# Editing a minibinder against a DUF6879 domain-containing protein

The target is a DUF6879 domain-containing protein: MPLNAQQLNTATFAELLADTHHTAVHLEMRDVYAVGDEAEDFDSFLRTGVPNLDPARSFWPQWMPLVRGAVARGVVMRRARIVSEPVTDYIRYEHAITPLNLQAGEDVRWLPRRLASDIPLPGNDFWLLDDRLVQFHHFTGTGDWASDGKERTTAPAAVALCHAAFETVWERGIPHEKYTVQAL

The starting design is a 92-residue minibinder: GLTEEQKKEQKELVKRLKEYFEGVEDKEVYKIKYMLWGTLFTFFAALEDSKERARIYLNEFEKIYEENKDKLSEKARKLLKEIIERMKKLVA

The site is mostly helical and has two parts. One runs from target Q7 to A18 and includes the polar T10 and T12 and the acidic E15. The other runs from target Q62 to R73, where the small residues P65, G69 and A72 lie among longer side chains such as R68. The binder's helix 2 spans both parts, while helix 3 meets the first.

All structures and binding outcomes here are predictions drawn from modeled complexes, not measurements. Each trial edits the parent sequence, meaning the best design so far, and is judged against it.

## Trial 1: D49K

The interaction made by the D49K variant is predicted to gain greatly in strength over the parent sequence. On binder helix 2, D49 has no lasting contact with the target, whereas K49 brushes target T10, T12 and E15. Elsewhere, binder W37 gains packing against target M64 and R68, and binder A45 loses target T12. Replacing a negative charge with a positive one near E15 plausibly matters more than the lysine's light contacts. D49K is carried forward.

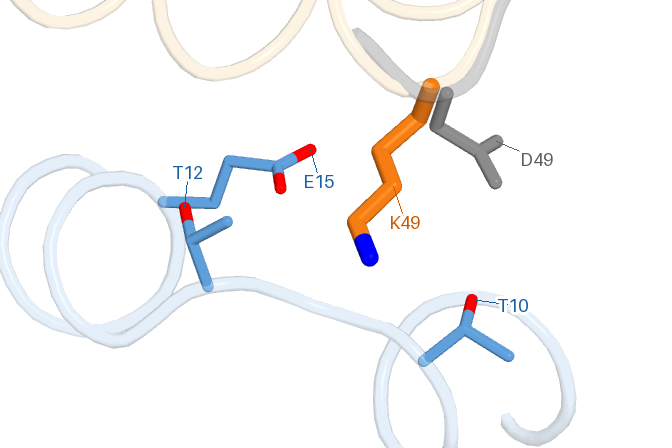
D49K, with the old side chain in gray, the new one in orange and target T10, T12 and E15 in blue. Here and below, any dashes link polar atoms that lie close in one sampled model; some don't hold up in repeat predictions, and the text doesn't count them.

## Trial 2: F41Y/R53Y

The F41Y/R53Y variant's predicted affinity falls sharply, and no reliable complex emerges. In the parent sequence, F41 on helix 2 rests against target Q62, P65 and L66. R53 on helix 3 lies against target Q7, hydrogen-bonds to T10 and forms a salt bridge with E15. Tyrosine cannot supply that charge pair, and at position 41 it adds a hydroxyl to a largely nonpolar contact. Either edit could be responsible, and neither is kept.

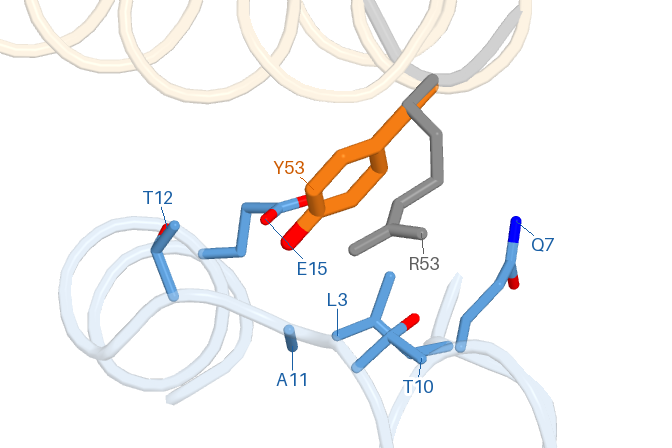
R53Y laid onto the parent's pose, near target Q7, T10 and E15.

## Trial 3: Q10K/W37E

With Q10K/W37E on the binder, predicted binding goes up. On helix 1, Q10 makes no persistent contact, but K10 hydrogen-bonds to target Q62. On helix 2, E37 retains the tryptophan's contact with target P65 while giving up M64 and R68. Binder Y34 also loses its hydrogen bond to target R68, and binder F41 its packing against target L66. The new hydrogen bond, or an acid in the vicinity of R68, may outweigh these losses. Both edits join the parent sequence.

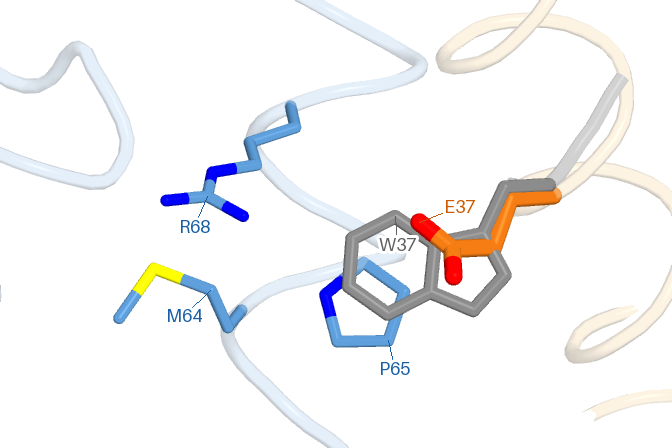
W37E beside target M64, P65 and R68.

## Trial 4: Y34E/Y57E

The modeled interaction of the Y34E/Y57E variant loses much of its strength, and its placement is uncertain. Binder Y34 on helix 2 ordinarily lies against target R68, and Y57 on helix 3 against target E15 and A18. The edits remove both aromatic surfaces, and E57 may also repel E15. The parent sequence stands.

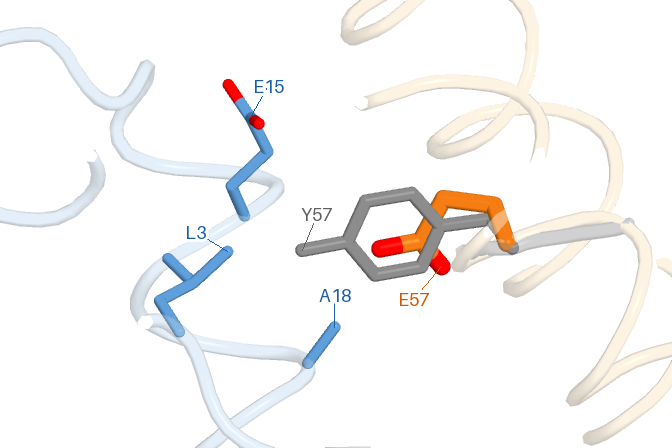
Y57E superimposed on the parent's pose, with target L3, E15 and A18.

## Trial 5: G38M/R53N

The G38M/R53N variant's computed affinity decreases steeply, leaving no trustworthy pose. G38 on binder helix 2 just grazes target P65, L66 and G69, so there may be little room for methionine. Asparagine at 53 is short and neutral, unable to reproduce the salt bridge to target E15. Crowding and lost charge cannot be separated here, and both edits are dropped.

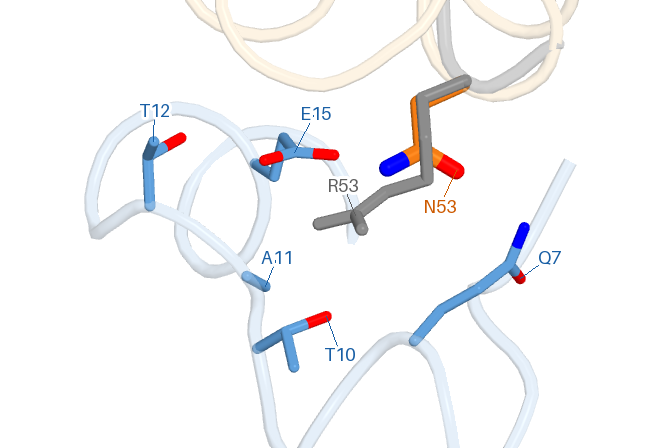
R53N placed in the parent's pose, near target Q7, T10 and E15.

## Trial 6: K10E/R53A

K10E/R53A sends predicted binding far below that of the parent sequence. The variant has no dependable bound arrangement, so any explanation rests on the old contacts. Alanine removes the group through which binder R53 engages target T10 and E15, while K10E reverses the charge of the residue that hydrogen-bonds to target Q62. Neither edit is retained.

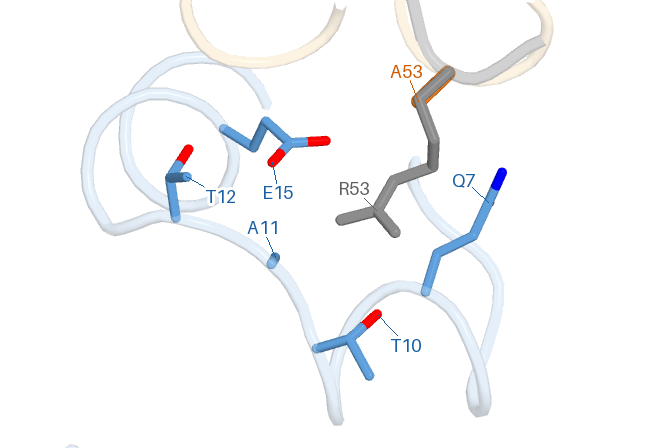
R53A overlaid on the parent's pose, facing target Q7, T10 and E15.

## Trial 7: M35A/E37K

The M35A/E37K interaction is predicted to be far weaker, and the binder cannot be positioned with confidence. Both edits lie on helix 2, where M35 covers target A72 and R73 and E37 meets target P65. Alanine offers much less packing surface, and lysine may be unwelcome near target R68. The parent sequence is unchanged.

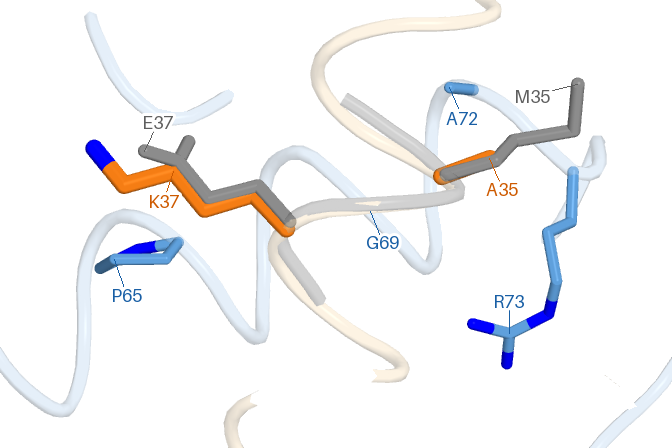
M35A/E37K with target P65, G69, A72 and R73.

## Trial 8: R53M/E60R

The R53M/E60R variant's expected affinity drops greatly, with no convincing complex. Methionine preserves much of the length of binder R53, but not the charged, hydrogen-bonding tip that serves target T10 and E15. E60, also on helix 3, only skims target M1. The loss of R53 is therefore the likelier cause, although E60R may contribute. Both edits are discarded.

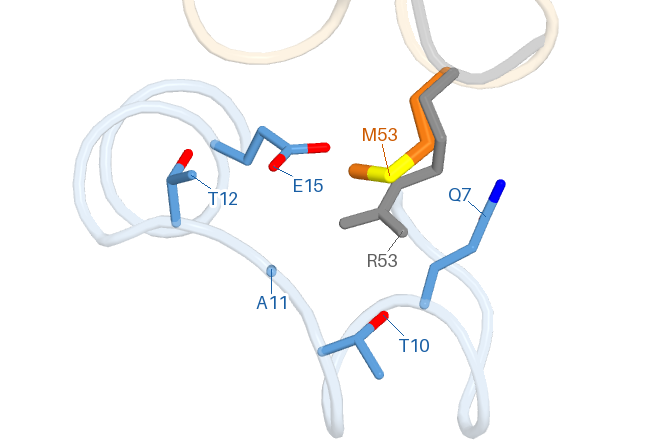
R53M laid onto the parent's pose, beside target Q7, T10 and E15.

## Trial 9: K31L

With K31L on the binder, computed binding goes down. K31 on helix 2 scarcely reaches target A72, whereas leucine packs against it, and binder F41 regains target L66. These added contacts do not explain the decline. K31 stays.

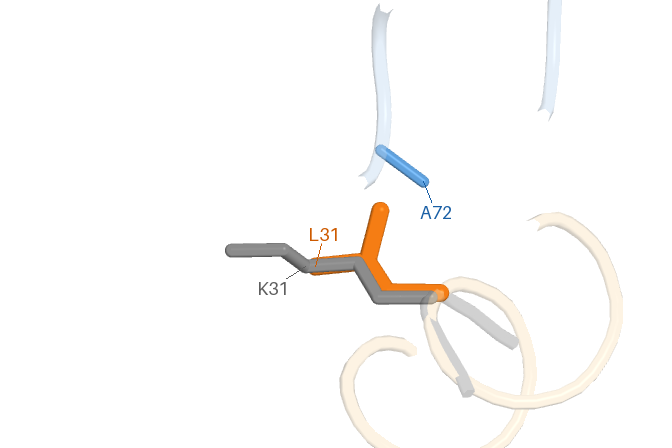
K31L next to target A72.

## Trial 10: E37L/F41K

The interaction made by the E37L/F41K variant loses a great deal of predicted strength, and its geometry is unresolved. In the parent sequence, both helix 2 residues contact target P65, and F41 also meets target Q62. An aromatic ring suits the nonpolar face of proline, so a flexible, charged lysine is probably a poor substitute. Removing the acid at 37 may add to the cost. Neither edit is kept.

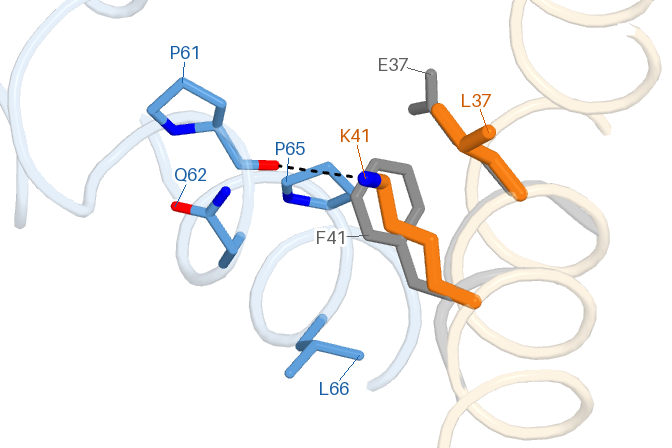
E37L/F41K with target P61, Q62, P65 and L66.

## Trial 11: I56S/Y57I

The I56S/Y57I variant's modeled affinity decreases sharply, and no pose is well supported. On binder helix 3, I56 leans on target M1, and Y57 on target E15 and A18. Serine gives up nonpolar surface, while isoleucine lacks the reach and flat face of tyrosine. Shrinking both neighbors probably loosens this helix's fit, and the parent sequence is retained.

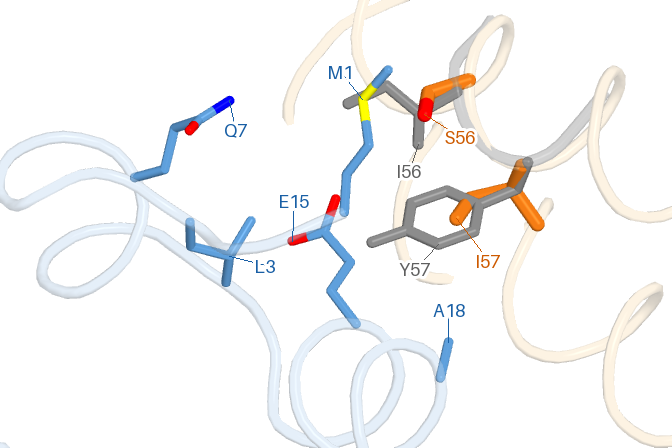
I56S/Y57I near target M1, E15 and A18.

## Trial 12: K10R/Y34I

K10R/Y34I brings predicted binding down by a wide margin. Binder R10 keeps the positive charge but loses the hydrogen bond to target Q62, finding no stable partner. Binder I34 still contacts target R68 and adds A72. Farther away, binder T42 loses target A14 and binder R53 loses target Q7, which suggests a shift in how the helices sit. The edits are set aside together.

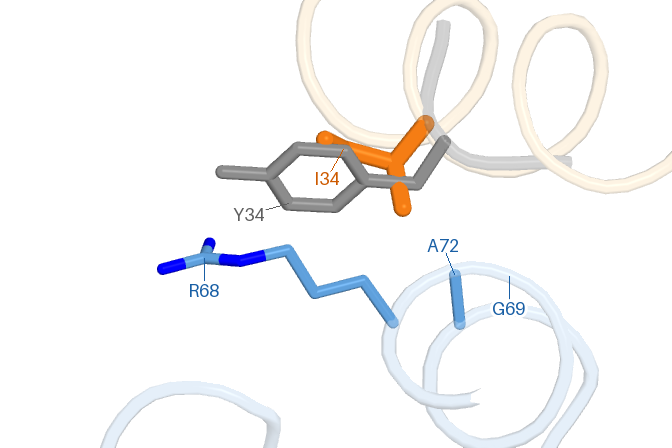
Y34I beside target R68, G69 and A72.

## Trial 13: Y20A/Y30L

The Y20A/Y30L interaction is predicted to gain strength over the parent sequence. Neither position 20 on binder helix 1 nor position 30 on helix 2 holds a contact with the target, before or after editing. The contacts thus offer no explanation, though an effect on the binder's own packing is possible. Both edits are carried forward.

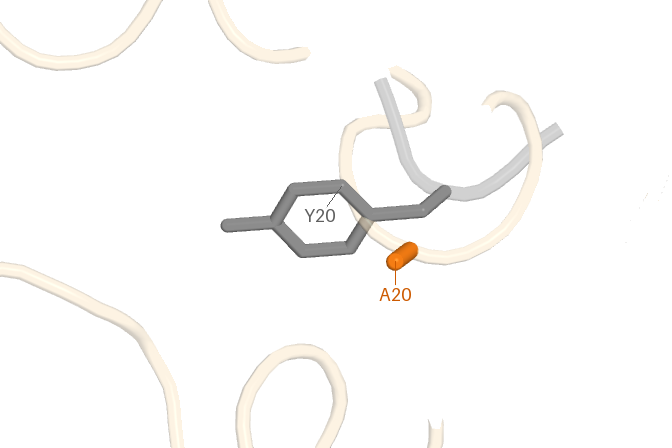
Y20A, with no target residue near enough to draw.

## Trial 14: M35A/K49Q

The M35A/K49Q variant's computed affinity for the target decreases. Where binder M35 packs against target A72 and R73, alanine only brushes these residues and G69. Binder Q49 keeps the lysine's light contacts with target T10, T12 and E15 but lacks its charge. Thinner packing, weaker attraction to E15, or both could account for the result. The parent sequence stands.

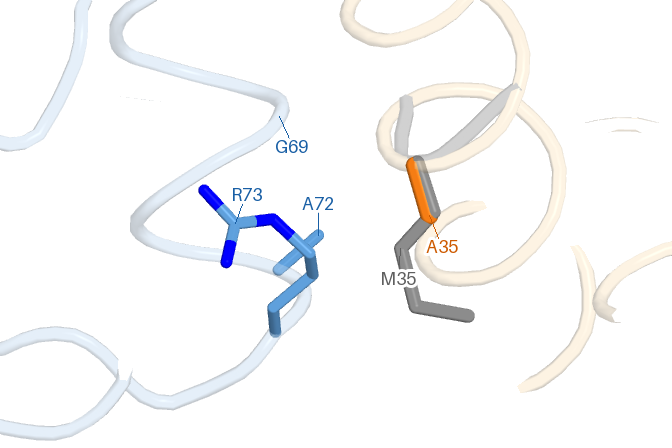
M35A opposite target G69, A72 and R73.

## Trial 15: A46E

With A46E on the binder, predicted binding falls far below the parent sequence, and no reliable docking remains. A46 on helix 2 sits directly against target E15. Glutamate probably brings both excess bulk and a like charge into that close contact. This single edit is enough to disrupt the modeled complex, and it is not kept.

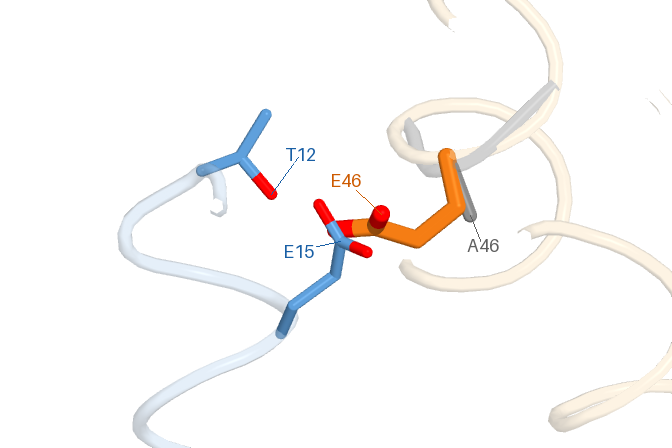
A46E superimposed on the parent's pose, with target T12 and E15.

## The final design and the target's preferences

The best design carries Q10K/Y20A/Y30L/W37E/D49K and is predicted to bind far better than the start, with a confidently modeled interface.

Its sequence is: GLTEEQKKEKKELVKRLKEAFEGVEDKEVLKIKYMLEGTLFTFFAALEKSKERARIYLNEFEKIYEENKDKLSEKARKLLKEIIERMKKLVA

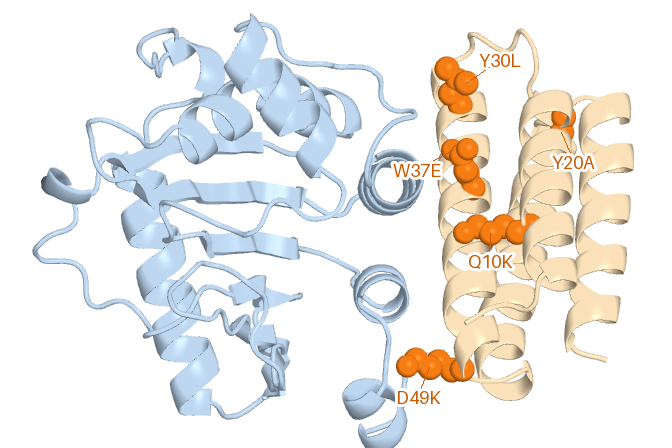
The final complex, with the target in pale blue, the binder in pale orange and side chains that differ from the start as orange spheres.

Around target E15, the predictions favor positive charge and close packing. On the binder, this means arginine at 53 to pair with E15 and hydrogen-bond to target T10, lysine at 49, and a small alanine at 46. Binder T42 and Y57 complete the packing over target E15 and A18. Acids at 46 and 49 are best avoided. Every replacement of R53 fares far worse, although each comes with a second edit.

Along target Q62 to R73, the predictions favor aromatic binder residues at 34 and 41 against target R68 and P65, and methionine at 35 over target A72 and R73. Lysine at 10 reaches target Q62, accompanied by glutamate at 37 and glycine at 38. These preferences rest on paired edits, so each is less certain individually. Extra contact is not a goal in itself: leucine at 31 adds packing yet lowers predicted binding, while alanine at 20 and leucine at 30 together raise it with no lasting contact to the target.